Researcher: The target is ribosome hibernation promoting factor from Gammaproteobacteria: MEFQITGQNIKITEALRHTVEEKCSKFEQYFDHINGIHVILKVQKFNQIAEATAKVNGAELHASAQEDDMYAAIDAMVEKMARQLTKYKEKLKQH

The starting binder is a nanobody: QVQLVESGGGLVQAGDSLRLSCAASGRTRSIIYTAWFRQAPGKEREFVAAIIRISGTPYYADSVRGRFTISKDNAKNTVNLRMNSLKSEDTAIYYCAALTRPTGPGYYREDEYDYWGQGTQVTVSS

A model of the two together, with the target as the first chain:
Amino acid sequence: MEFQITGQNIKITEALRHTVEEKCSKFEQYFDHINGIHVILKVQKFNQIAEATAKVNGAELHASAQEDDMYAAIDAMVEKMARQLTKYKEKLKQH
Amino acid sequence: QVQLVESGGGLVQAGDSLRLSCAASGRTRSIIYTAWFRQAPGKEREFVAAIIRISGTPYYADSVRGRFTISKDNAKNTVNLRMNSLKSEDTAIYYCAALTRPTGPGYYREDEYDYWGQGTQVTVSS
Repeated sequence: MEFQITGQNIKITEALRHTVEEKCSKFEQYFDHINGIHVILKVQKFNQIAEATAKVNGAELHASAQEDDMYAAIDAMVEKMARQLTKYKEKLKQH
Repeated sequence: QVQLVESGGGLVQAGDSLRLSCAASGRTRSIIYTAWFRQAPGKEREFVAAIIRISGTPYYADSVRGRFTISKDNAKNTVNLRMNSLKSEDTAIYYCAALTRPTGPGYYREDEYDYWGQGTQVTVSS
């Protein structure tokens, strides 16, 4: 699995990187084979935005969250991605 | 839930290299960190190195920085500790441990770790 973090209008500090890595570790609990995860952290005006793309066989899953605080944005994005991974896993079981 | 089995310990001479392996089984996707701790006779158990599973970012105690390398092999569900330039001070029982919850900077604290192997002896003679 490949893991990447990109910053847009924000410096990716060691503290932010560590937080993202720990929080995104949950994704593999919801889906067996994730080929890659790319997280984008960005600042637009007063908004803190966290986005993630999870590449799996047959799909790319996307989640995004916007908050006043980047750590809150990361938490919200992680919860949204967890729901999408769970939903996609259940979709595959319908075969 | 998670089971860990260490291997690779043994008797070596100062200056030699040795590779420890930690094989994980069970709910291995729940692992956030895999770490090595060691305990020398008469001393408390101390942190050696950790690796975060998702990215492979390594962390080291100051006493081993530059000499030890922690790495993962996702295909085998193993974490390896390559120990170079071994010294008599490195003599200890080496334990593999797994942490399954976010801890922030707590990855070096043994009381954060939920699962432990039984240990493998490393002895470095002069």

Where do they meet?

Modeller: Mainly along an acidic target helix bearing His18, Glu21, Glu22, Ser25 and Glu28, with Met1, Phe3 and Asp32 nearby. All three binder loops, CDR1 to CDR3, take part. Numbering is sequential along each chain, not by an antibody scheme. Every structure and binding effect here is computed, not measured.

Researcher: What's the likely effect of p.Arg29Tyr/p.Ser55Glu in the binder?

Modeller: Likely a large loss in binding. In the starting design, Arg29 in CDR1 forms a salt bridge with target Asp32, and Ser55 in CDR2 hydrogen-bonds to target Glu21. The variant cannot be placed reliably. Two neighbouring glutamates may repel, but neither mutation is isolated.

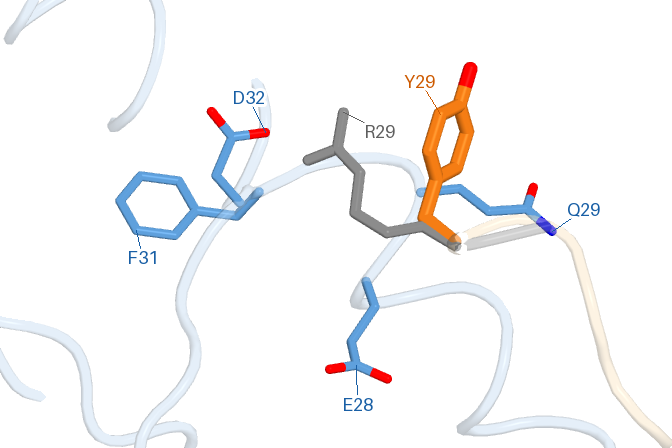
The p.Arg29Tyr mutation overlaid on the earlier pose, old side chain gray and new orange, with target Glu28, Gln29, Phe31 and Asp32 blue. Dashes in these pictures mark polar contacts in a single prediction; the discussion ignores those that don't recur across predictions.

Researcher: Describe the change in predicted affinity from p.Arg29Ser/p.Ile52Tyr.

Modeller: It falls sharply, and no dependable complex emerges. Serine cannot keep the salt bridge, and tyrosine may be too bulky where CDR2's Ile52 rests against target Glu21 and Glu22.

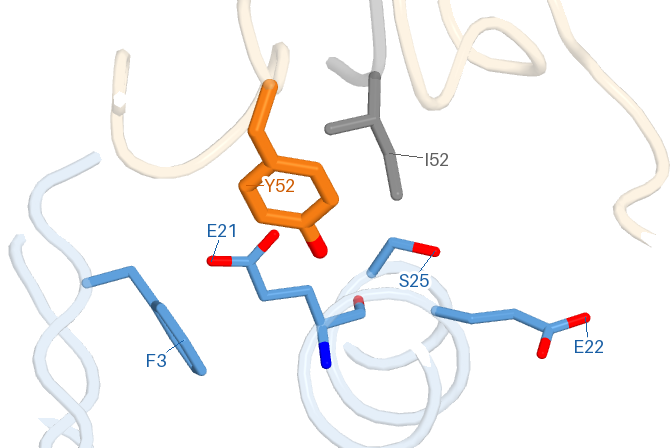
The p.Ile52Tyr mutation with target Phe3, Glu21, Glu22 and Ser25.

Researcher: Where does p.Thr57Ser/p.Tyr59Asp land relative to the current lead?

Modeller: Below it in predicted binding. In CDR2, Ser57 keeps threonine's hydrogen bond to target Glu21, while Asp59 loses tyrosine's faint contact with target His18 and Glu21. Extra negative charge may suit this acidic surface poorly, though the lost threonine methyl could also matter.

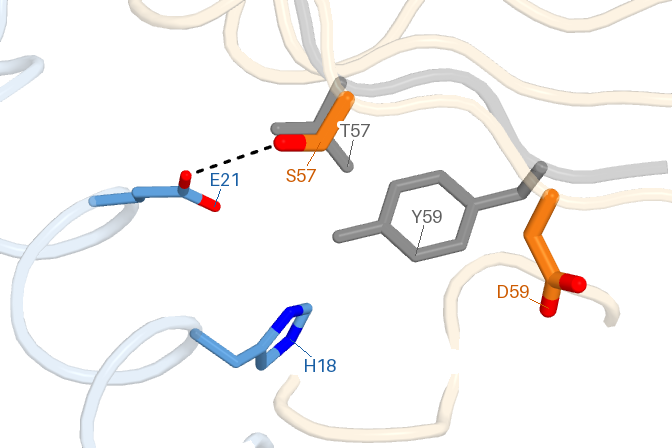
The p.Thr57Ser/p.Tyr59Asp mutations with target His18 and Glu21.

Researcher: What happens to affinity with p.Arg29Gln/p.Gly104Thr?

Modeller: It is predicted to fall. Binder Gln29 only grazes target Glu28 and Asp32, with no salt bridge. CDR3 loses backbone hydrogen bonds from position 104 to target His18 and Glu22, and from Thr103 to that same glutamate. New bonds, from binder Tyr59 and Thr100 to target His18 and Gln29 respectively, apparently fail to compensate. Glycine may permit a backbone shape that threonine resists.

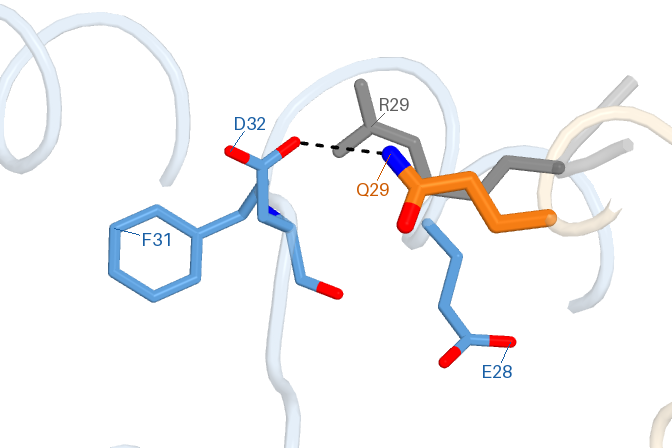
The p.Arg29Gln mutation with target Glu28, Phe31 and Asp32.

Researcher: How would p.Tyr108Pro change the interaction?

Modeller: It is expected to weaken it greatly, leaving the binding mode uncertain. Tyr108 in CDR3 has no stable target contact, so contacts don't explain this. Proline may distort the loop.

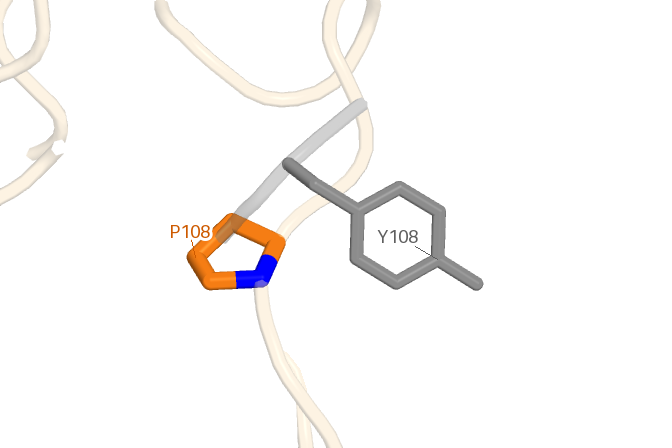
The p.Tyr108Pro mutation overlaid on the earlier pose, with no target residue close enough to draw.

Researcher: What's the likely effect of p.Tyr33Arg?

Modeller: Likely a severe loss, with no trustworthy pose. Tyr33 in CDR1 hydrogen-bonds to target His18 and Glu22 and lies against the latter. Arginine offers complementary charge, but probably cannot reproduce the fit of the ring and its hydroxyl.

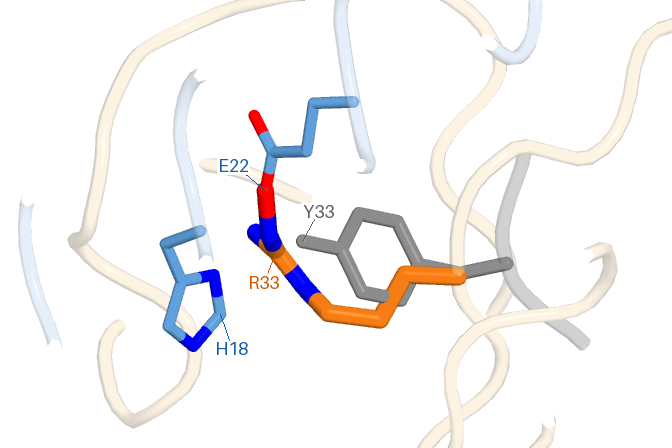
The p.Tyr33Arg mutation with target His18 and Glu22.

Researcher: Describe how predicted affinity responds to p.Tyr59Leu/p.Thr103Asn.

Modeller: It drops steeply, and the binder's placement becomes unclear. Binder Tyr59 only brushes the target, and Thr103 bonds to target Glu22 through its backbone, which asparagine could in principle do too. These contacts leave the size of the loss unexplained.

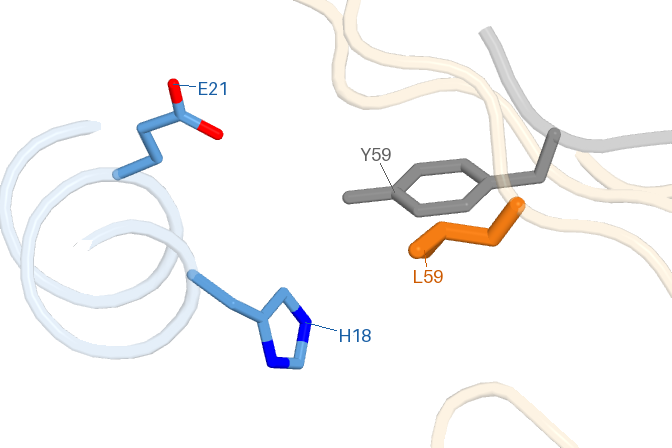
The p.Tyr59Leu mutation with target His18 and Glu21.

Researcher: Where does p.Arg29Asn/p.Ile52Gly land?

Modeller: Far below the current lead in the predictions, without a credible complex. Asparagine removes the charge facing target Asp32, while glycine removes the side chain lying against target Glu21 and Glu22 and may loosen CDR2.

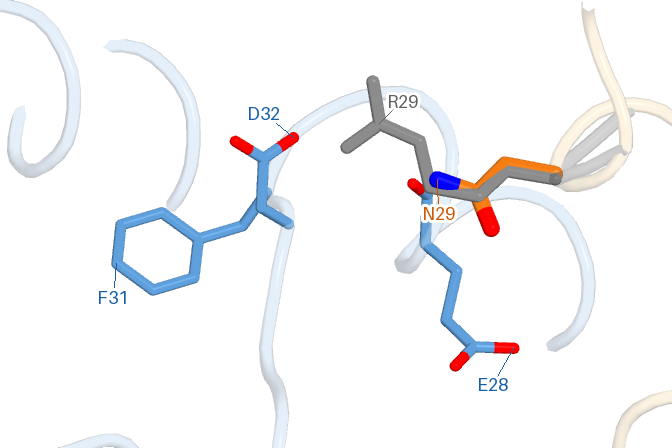
The p.Arg29Asn mutation overlaid on the earlier pose, with target Glu28, Phe31 and Asp32.

Researcher: What happens to affinity when p.Ser30Tyr/p.Ser55Phe is introduced?

Modeller: Modelled affinity falls. Tyr30 in CDR1 meets target Gln29 more fully than serine does. Binder Phe55 reaches target Met1 but loses the hydrogen bond to Glu21. Its neighbour Ile54 shifts from target Phe3, Glu21 and Cys24 to Ser25 and Glu28, and binder Arg29 nears the like-charged target Lys89. The phenyl ring may be crowding Ile54 out of place.

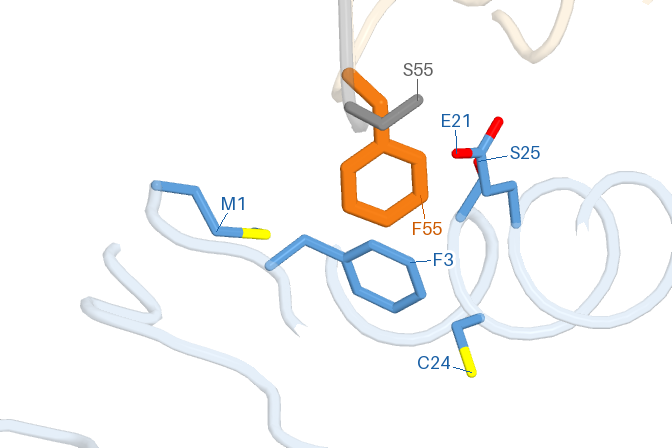
The p.Ser55Phe mutation with target Met1, Phe3, Glu21, Cys24 and Ser25.

Researcher: How would p.Ile52Asn/p.Thr57Arg change the interaction?

Modeller: It is predicted to weaken it badly, with no settled pose. Both original residues contact target Glu21. Asparagine may pack less well than isoleucine, and arginine, despite its charge, may be too long to replace threonine's hydrogen bond.

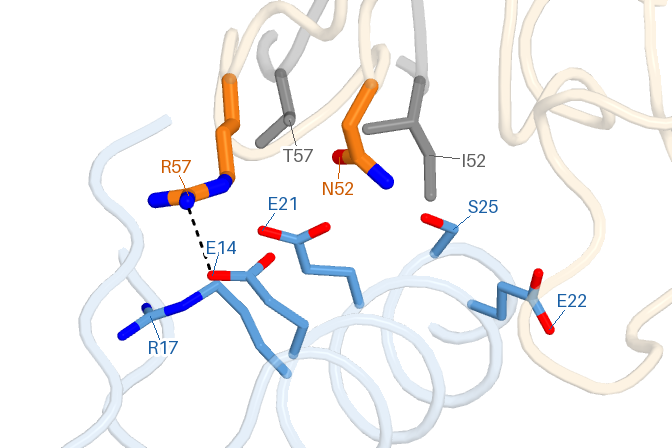
The p.Ile52Asn/p.Thr57Arg mutations with target Glu14, Arg17, Glu21, Glu22 and Ser25.

Researcher: What's the likely effect of p.Arg29Thr?

Modeller: Likely no real change, so the starting design remains the current lead. Threonine gives up the packing and salt bridge with target Asp32 and just skims Glu28. That bridge seems dispensable, which casts suspicion on the partner mutations in earlier rounds that replace binder Arg29.

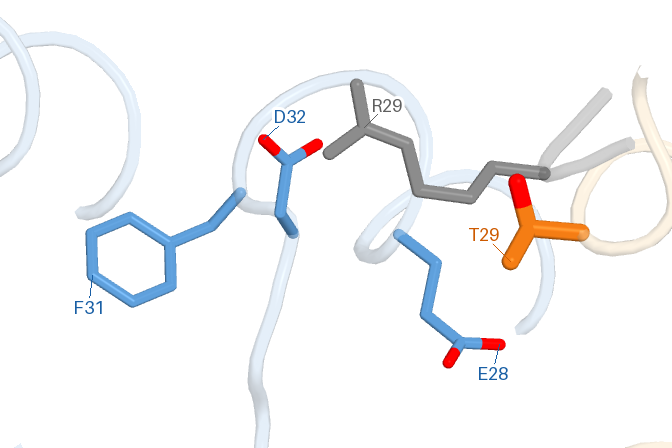
The p.Arg29Thr mutation with target Glu28, Phe31 and Asp32.

Researcher: Describe the change in predicted affinity from p.Arg29Lys/p.Arg53Asp.

Modeller: It holds about steady, and neither mutation is kept. Binder Lys29 preserves the bridge to target Asp32. In CDR2, Asp53 replaces a salt bridge to target Glu28 with a like charge beside it, suggesting that this bridge also contributes little.

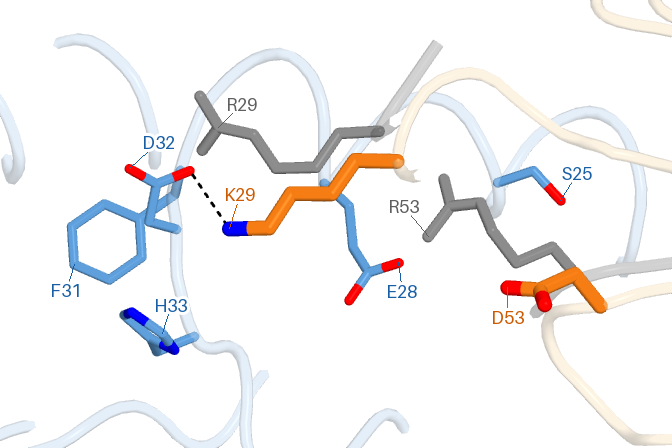
The p.Arg29Lys/p.Arg53Asp mutations with target Ser25, Glu28, Phe31, Asp32 and His33.

Researcher: Where does p.Arg53Trp land against the current lead?

Modeller: Above it in predicted binding, and it is carried forward. The salt bridge to target Glu28 disappears, and tryptophan makes no lasting target contact, so the contacts don't account for the gain. An effect on CDR2's shape is possible.

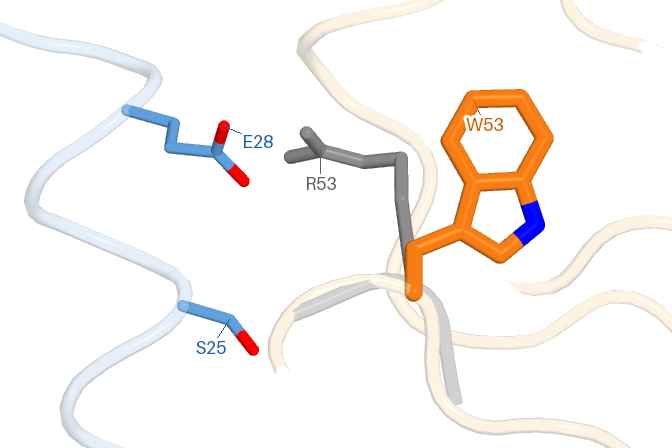
The p.Arg53Trp mutation with target Ser25 and Glu28.

Researcher: What happens to affinity on adding p.Arg29Lys/p.Ser55Val?

Modeller: Computed affinity falls heavily, and the pose is unreliable. Lysine keeps the bridge to target Asp32 in an earlier round, so valine is the likelier cause. It lacks serine's hydroxyl, and its branched side chain may crowd target Phe3 and Glu21.

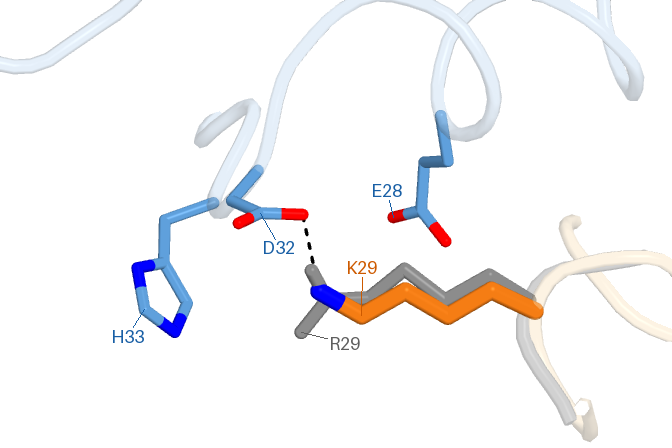
The p.Arg29Lys mutation with target Glu28, Asp32 and His33.

Researcher: How would p.Ser55Ala/p.Tyr59Trp change the interaction?

Modeller: It is predicted to strengthen it, and both mutations join the current lead. Binder Ala55 still nestles against target Phe3 and Glu21 without serine's hydrogen bond, and Trp59, like tyrosine in the preceding lead, rests on target His18. Binder Ile54 gains contact with target Ile37, while binder Gly104 loses its bond to target His18. Small size may matter more than hydrogen bonding at 55, and a broader ring may help at 59, but the credit cannot be divided.

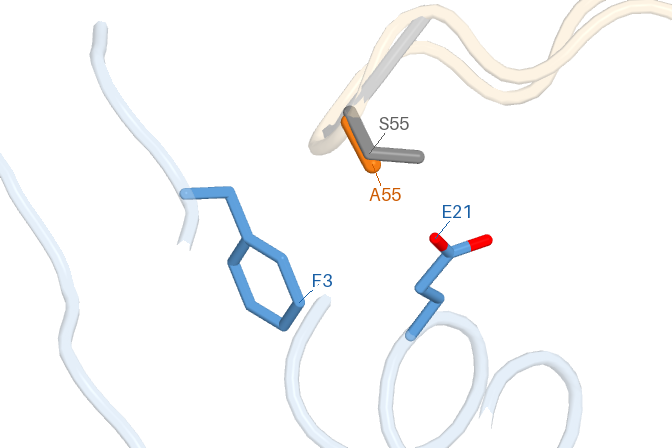
The p.Ser55Ala mutation with target Phe3 and Glu21.

Researcher: What's the likely effect of p.Ile32Asn?

Modeller: Likely a large loss, with no convincing placement. Ile32 in CDR1 sits against target Ser25, and a polar amide probably cannot supply the same packing or support for the loop.

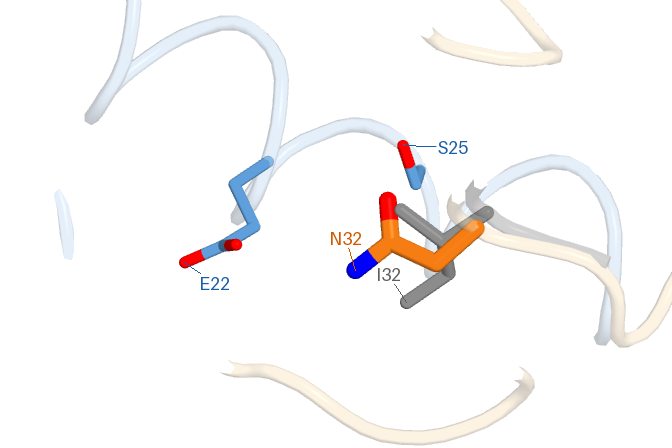
The p.Ile32Asn mutation overlaid on the earlier pose, with target Glu22 and Ser25.

Researcher: Describe what p.Arg29Phe/p.Ile52Leu does to predicted affinity.

Modeller: It falls sharply, leaving the complex poorly defined. In the current lead, Arg29 touches target Asp32 without a salt bridge, and Ile52 lies on target Glu21 and Glu22. Even leucine's different branching may spoil that fit, although phenylalanine could share the blame.

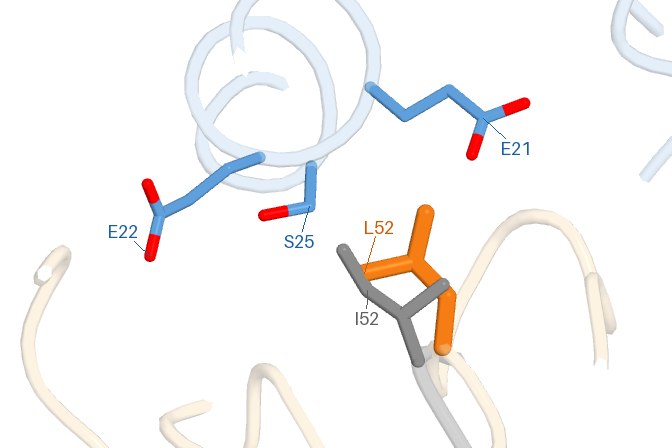
The p.Ile52Leu mutation with target Glu21, Glu22 and Ser25.

Researcher: Where does p.Arg29Ala/p.Tyr107Leu land?

Modeller: Far below the current lead in modelled binding, with no reliable orientation. Alanine shortens the side chain touching target Asp32, and leucine removes a CDR3 ring resting on target His18. That aromatic contact may matter, but it isn't tested alone.

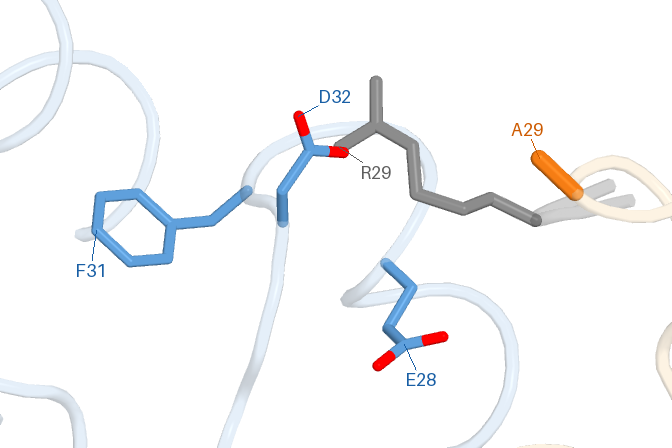
The p.Arg29Ala mutation with target Glu28, Phe31 and Asp32.

Researcher: Which design comes out best overall?

Modeller: The one carrying p.Arg53Trp/p.Ser55Ala/p.Tyr59Trp, which has a confidently modelled interface and is predicted to bind far better than the start: QVQLVESGGGLVQAGDSLRLSCAASGRTRSIIYTAWFRQAPGKEREFVAAIIWIAGTPWYADSVRGRFTISKDNAKNTVNLRMNSLKSEDTAIYYCAALTRPTGPGYYREDEYDYWGQGTQVTVSS

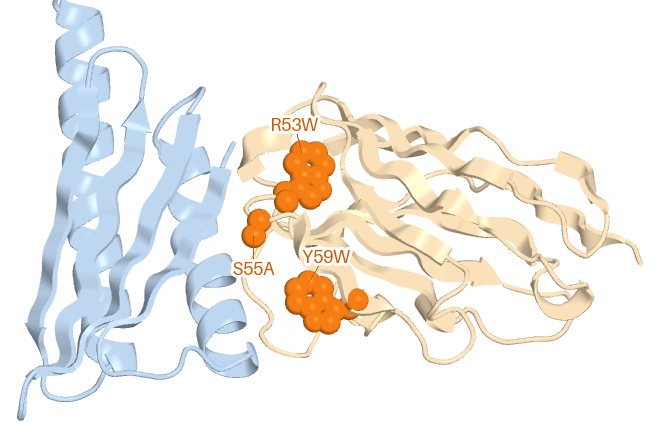
The whole final complex, target pale blue and binder pale orange, with side chains that differ from the start as orange spheres.

Researcher: What does this target want from a binder?

Modeller: The predictions favor close fit over charge pairing, despite the acidic helix. In CDR1, they favor Ile32 against target Ser25 and Tyr33 bonded to target His18 and Glu22. In CDR2, they favor Ile52 on the target's Glu21 and Glu22, though it is never changed alone, a small residue at 55, and Thr57's hydrogen bond. Binder Ile54, never mutated, covers the hydrophobic target patch of Met1, Phe3, Cys24 and Ile37.

The best design also sets aromatic Trp59 and Tyr107 against target His18, and keeps the backbones of Thr103 and Gly104 bonded to target Glu22. Salt bridges from binder positions 29 and 53 look optional, with tryptophan preferred at 53. The predictions argue against proline at 108 and, less certainly because those mutations come in pairs, against bulky, branched or acidic residues at 55, nonaromatic ones at 59 or 107, and replacing Thr103 or Gly104.